Fitting a nanobody to a winged helix-turn-helix protein

A cysteine set in a helix marks this site on a winged helix-turn-helix domain-containing protein from Campylobacter concisus.

Target sequence: MRKDDEVIYLGKKESQLLEILCKNSPHIVTYDEIDHRLYKNETLSQDRIRSLVREIRAKIPTICLKTVRGTGYKVE

Starting nanobody: QVQLVETGGGLVQPGGSLRLSCAASGFTLNILLIGWARQVPGKGLEWVSYINSGGTIIYQDSVKGRFTISRDNAKSTVYLQMNSLKPEDTAVYYCATLGINYPYYSAKYSWGQGTQVTVSS

That cysteine, target Cys22, lies against binder Leu32, while the binder's third recognition loop, CDR3, pairs backbone to backbone with a target strand. Numbering runs sequentially along each chain, without an antibody scheme. Every structure and effect here comes from computational prediction, not measurement. Each variant mutates the working design, the best binder so far, and is compared with it.

Problem: Is binding lost with p.Ala107Val?

Solution: No, it is predicted to be preserved. Valine keeps this CDR3 position's backbone hydrogen bond to target Ile8 and adds nonpolar contact with target Ile8 and Ile60, without evident benefit. Alanine stays.

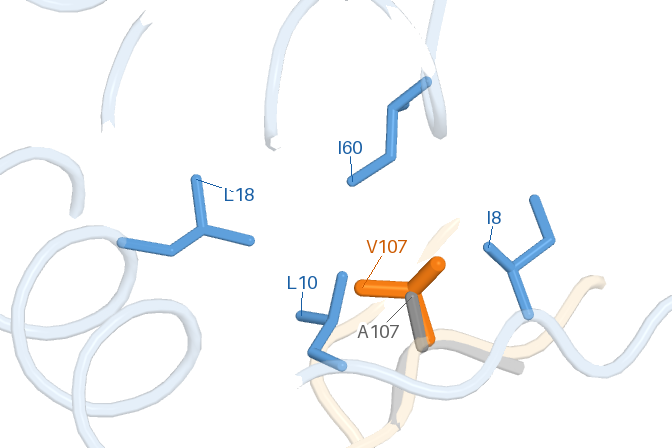
The p.Ala107Val site, with the old side chain gray, the new one orange, and target Ile8, Leu10, Leu18 and Ile60 blue. Here and below, any dashes link polar atoms that lie close in one sampled model; the text counts only contacts that most of the models share.

Problem: What does p.Gly54Asp do to binding?

Solution: It weakens predicted binding. Gly54 in CDR2 shares a backbone hydrogen bond with target Glu76, whereas the variant cannot be placed reliably. An acid may be unwelcome beside that glutamate. Glycine stays.

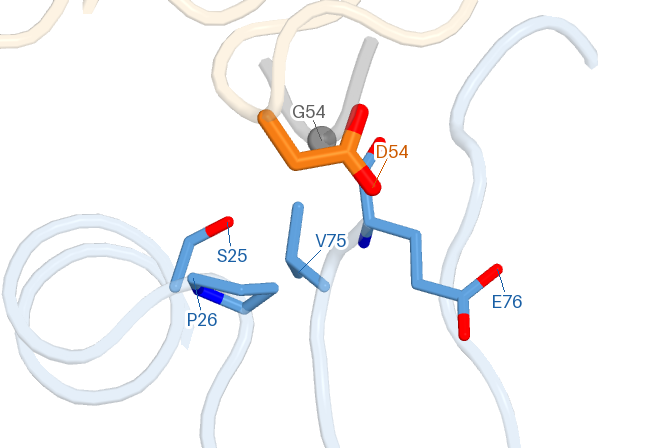
The p.Gly54Asp site with target Ser25, Pro26, Val75 and Glu76.

Problem: How does p.Tyr109Asp fare against the working design?

Solution: It is predicted to fare about equally and is not kept. Tyr109 in CDR3 bonds to the backbone of target Glu6 and rests against Glu6 and Ile8. The variant's pose is uncertain, so contacts cannot explain the tie.

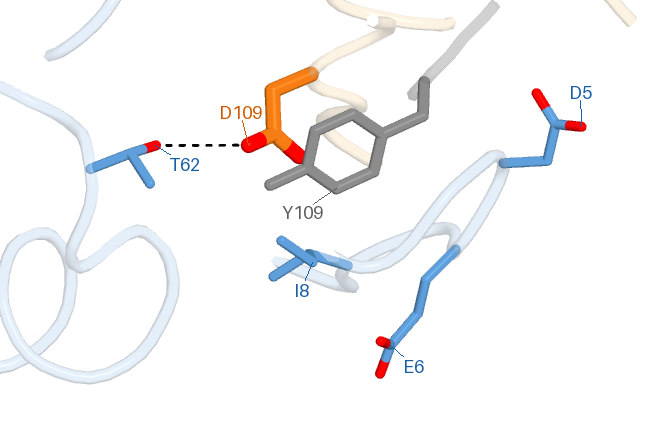
The p.Tyr109Asp site with target Asp5, Glu6, Ile8 and Thr62.

Problem: Is p.Tyr105Trp a good or bad idea for binding?

Solution: Neither, really; predicted binding holds steady. Both CDR3 residues bond to the backbone of target Leu10 and touch Lys12 and Ser15. Binder Tyr102 gains a hydrogen bond to target Glu19, perhaps offsetting losses at target Thr62 and Glu6. Tyrosine stays.

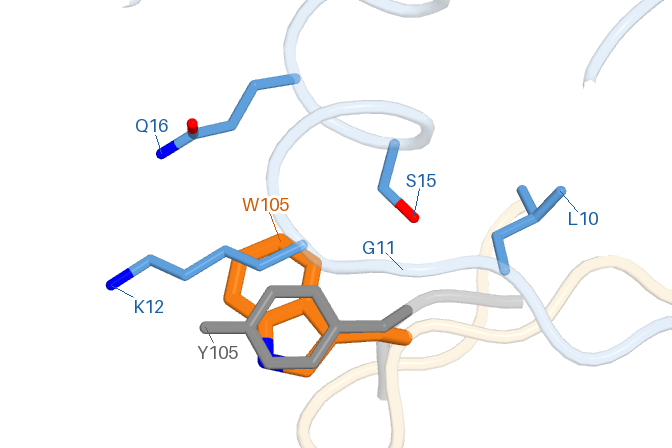
The p.Tyr105Trp site with target Leu10, Lys12 and Ser15.

Problem: Would p.Gly55Leu make the binder better?

Solution: Probably not; modelled binding looks unchanged. Glycine and leucine alike only graze target Glu76 from CDR2, so the added bulk seems to find nothing to hold. The mutation is dropped.

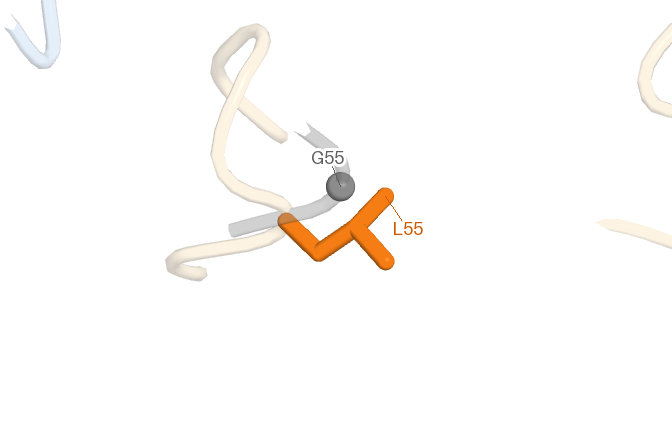
The p.Gly55Leu site, with no target residue near enough to draw.

Problem: Does p.Leu33Phe favour or disfavour binding?

Solution: It is predicted to do neither. Leu33 in CDR1 leans on target Thr62, but the variant's placement is too doubtful to say what the ring does. Leucine stays.

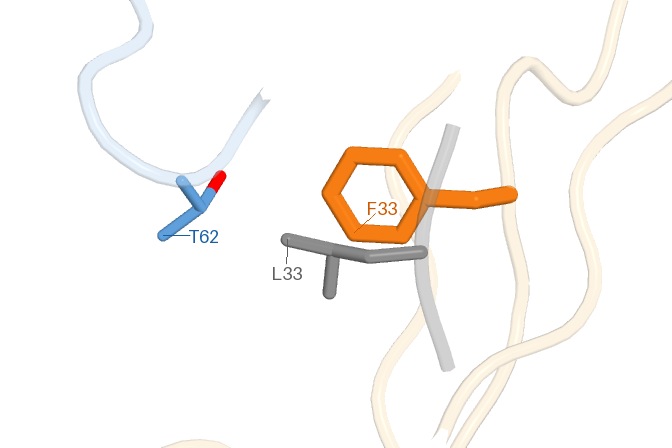
The p.Leu33Phe site with target Thr62.

Problem: Is binding lost with p.Ser53Asp?

Solution: No, predicted binding improves. Serine in CDR2 only brushes the target, while aspartate forms a salt bridge with target Lys23, the likely source of the gain. The pose also shifts: binder Leu33 moves from target Thr62 to Cys22, and binder Asn52 releases the backbone of target Glu76. This becomes the working design.

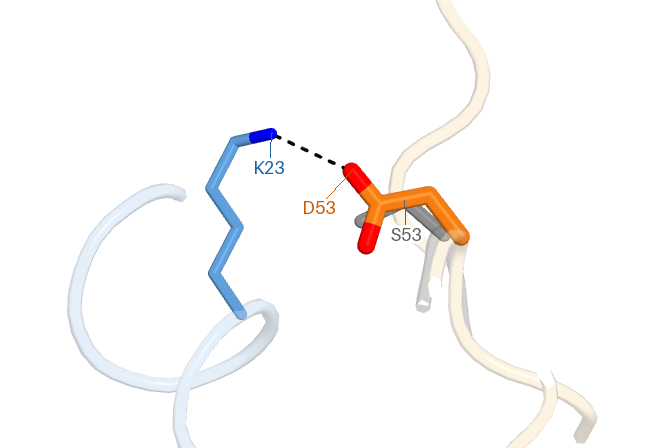
The p.Ser53Asp site with target Lys23, the old binder overlaid on the new pose.

Problem: What does p.Thr56Ser + p.Pro103Arg + p.Tyr109Leu do to binding?

Solution: It strengthens predicted binding, and all three mutations are kept. In the shifted pose, Tyr109 bonds to target Ile8 and Thr62 and touches Ile60. Leucine instead pairs with the backbone of target Glu6 and nestles against Glu6 and Ile8. Position 56 in CDR2 remains marginal and 103 in CDR3 has no lasting contact, but no mutation is tested alone, so credit stays unassigned.

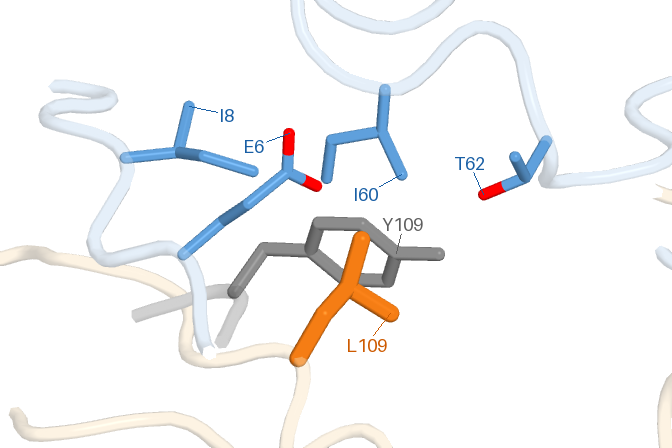
The p.Tyr109Leu site with target Glu6, Ile8, Ile60 and Thr62.

Problem: How does p.Leu33Val + p.Ile58Trp + p.Tyr102Arg fare against the working design?

Solution: It is predicted to fare worse and is dropped. The shorter Val33 nearly loses target Cys22, and Trp58 in CDR2 loses target Pro26. Arg102 in CDR3 forms a salt bridge with target Glu19 but sits near the like-charged Lys23. Binder Asn52 also loses its bonds to the target backbone. Any of these could contribute.

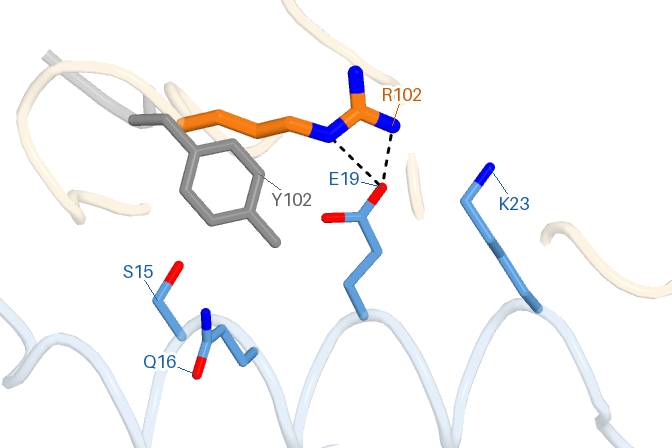
The p.Tyr102Arg site with target Ser15, Glu19 and Lys23.

Problem: Is p.Asn52His a good or bad idea for binding?

Solution: A bad idea by this prediction; binding drops. Asn52 in CDR2 hydrogen-bonds to the backbone of target Cys22, Lys23 and Ser25. Histidine bonds to Ser25 and lies against target Val75 and Glu76, apparently unable to reproduce the amide's geometry. Asparagine stays.

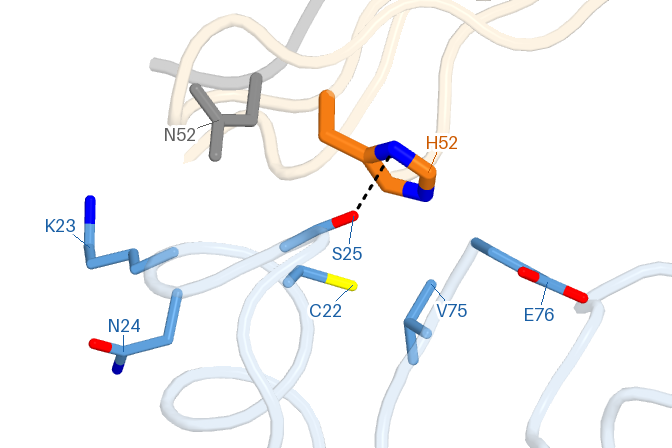
The p.Asn52His site with target Cys22, Lys23, Ser25, Val75 and Glu76.

Problem: Would p.Tyr50Ile make the binder better?

Solution: Probably not; modelled binding looks worse. Tyr50 in CDR2 hydrogen-bonds to target Ser25 and the Glu76 backbone. Isoleucine merely skims target Thr62, and binder Asp53 loses its salt bridge. Tyrosine's reach and hydroxyl probably matter, and it stays.

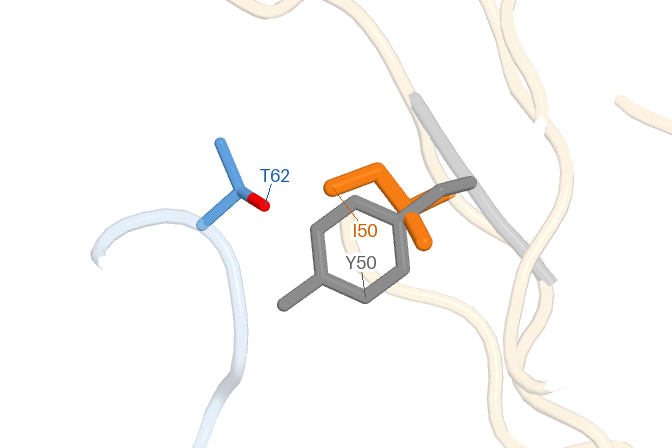
The p.Tyr50Ile site with target Thr62, the old binder overlaid on the new pose.

Problem: Does p.Tyr102Lys favour or disfavour binding?

Solution: It favours predicted binding and is kept. Tyrosine touches target Ser15 and hydrogen-bonds to Glu19; lysine makes a salt bridge with that glutamate. Charge pairing plausibly explains the gain. The earlier arginine makes this bridge too, but comes close to target Lys23 and carries two other mutations with it.

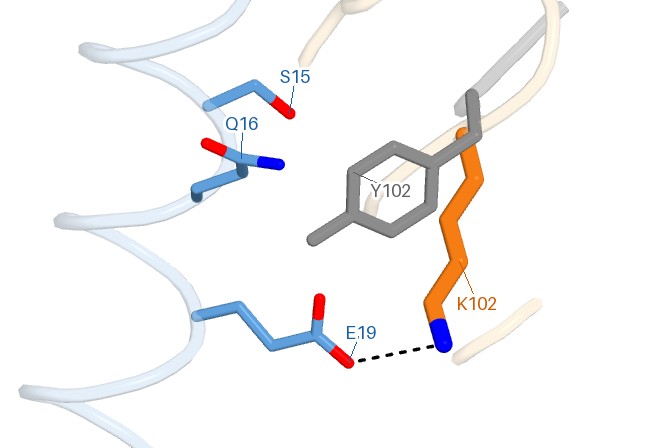
The p.Tyr102Lys site with target Ser15, Gln16 and Glu19.

Problem: Is binding lost with p.Asn52Ser + p.Ile100Leu + p.Lys108Ile?

Solution: Yes, predicted binding declines. Ser52 replaces asparagine's network with a bond to target Ser25. In CDR3, position 100 trades target Ser15 for Glu19, and position 108 lets go of target Asp5 and Val7. This variant cannot separate their effects, and it is dropped.

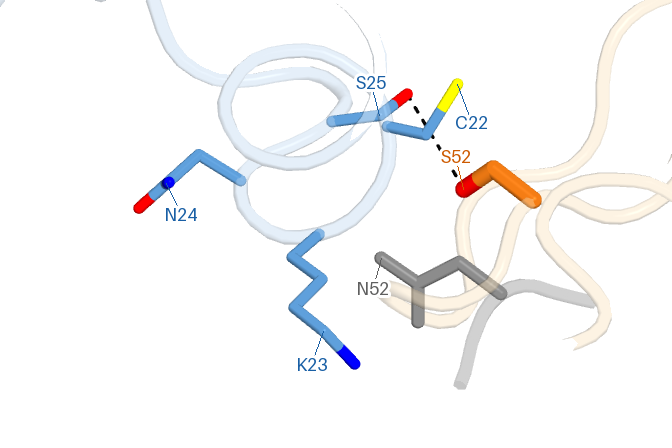
The p.Asn52Ser site with target Cys22, Lys23, Asn24 and Ser25.

Problem: What does p.Asn52Ser alone do to binding?

Solution: It greatly weakens predicted binding. The bonds to the backbone of target Cys22, Lys23 and Ser25 vanish, leaving faint contact with Cys22. Serine is probably too short to span them. Since histidine also falls behind, polarity alone seems insufficient. Asparagine stays.

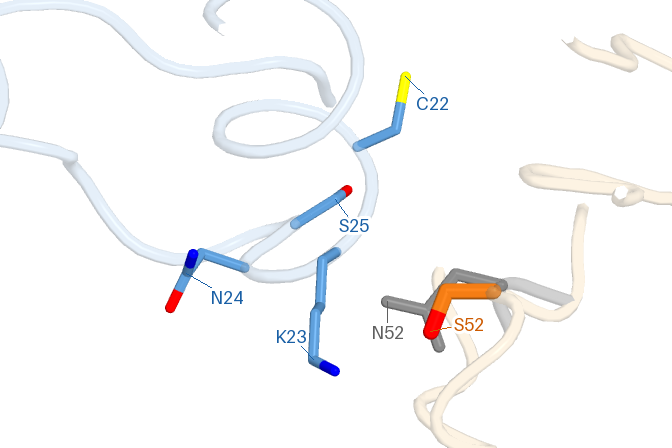
The lone p.Asn52Ser mutation with target Cys22 through Ser25.

Problem: How does p.Ser106Ile fare against the working design?

Solution: It is predicted to fare about equally. Either CDR3 side chain rests on target Tyr9. Binder Lys102 and Tyr105 gain contacts while binder Leu32 loses target Lys23, with no clear net effect. The working design is unchanged.

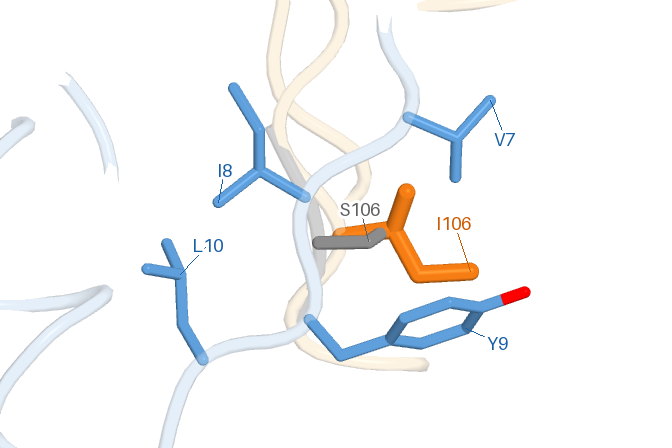
The p.Ser106Ile site with target Val7, Ile8, Tyr9 and Leu10.

Problem: Is p.Ile58Val + p.Ile100Leu + p.Ser106Ile a good or bad idea for binding?

Solution: A good idea; predicted affinity rises, and all three are kept. Val58 retains target Pro26 and Glu76, Leu100 moves from target Ser15 to Glu19, and Ile106 remains on target Tyr9. Since p.Ser106Ile alone is neutral, the gain presumably involves the other mutations, though the contacts do not show how.

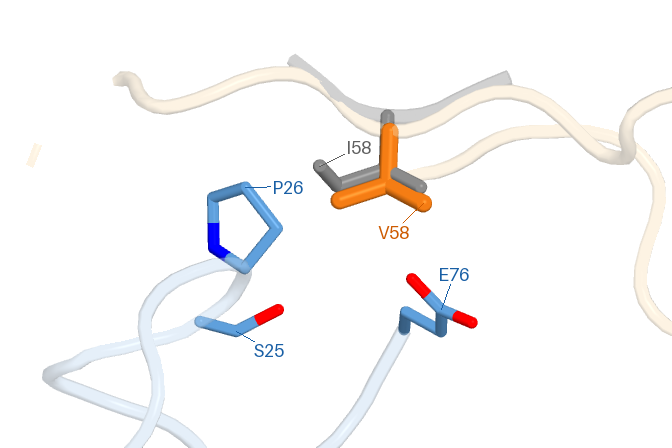
The p.Ile58Val site with target Ser25, Pro26 and Glu76.

This last variant is the best overall, with a confidently modelled interface and far better predicted binding than the start. It carries p.Ser53Asp + p.Thr56Ser + p.Ile58Val + p.Ile100Leu + p.Tyr102Lys + p.Pro103Arg + p.Ser106Ile + p.Tyr109Leu.

Final sequence: QVQLVETGGGLVQPGGSLRLSCAASGFTLNILLIGWARQVPGKGLEWVSYINDGGSIVYQDSVKGRFTISRDNAKSTVYLQMNSLKPEDTAVYYCATLGLNKRYYIAKLSWGQGTQVTVSS

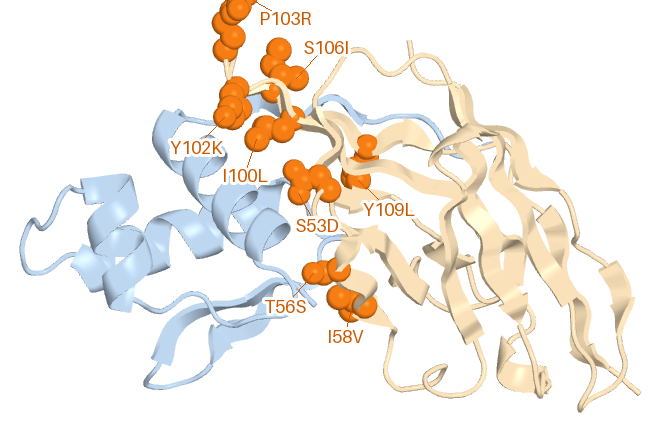
The final complex, target pale blue and binder pale orange, with side chains that differ from the start as orange spheres.

The predictions favour a binder that meets the target's helix with matched charges: Asp53 opposite target Lys23, and Lys102 opposite target Glu19. They also favour precise hydrogen bonding, with the amide of binder Asn52 holding the backbone around target Cys22 and binder Tyr50 reaching target Ser25 and Glu76. Binder Leu32 and Leu33 give the cysteine nonpolar cover.

Along the strand, binder positions 105, 107 and 109 pair with the backbone of target Leu10, Ile8 and Glu6. Side chains seem freer here: tyrosine or tryptophan serves at 105, alanine or valine at 107, and leucine at 109 belongs to an improved combination. Extra bulk alone at 55, 106 or 107 brings no predicted gain. The predictions argue against aspartate at binder position 54, isoleucine at 50, and histidine or, above all, serine at 52.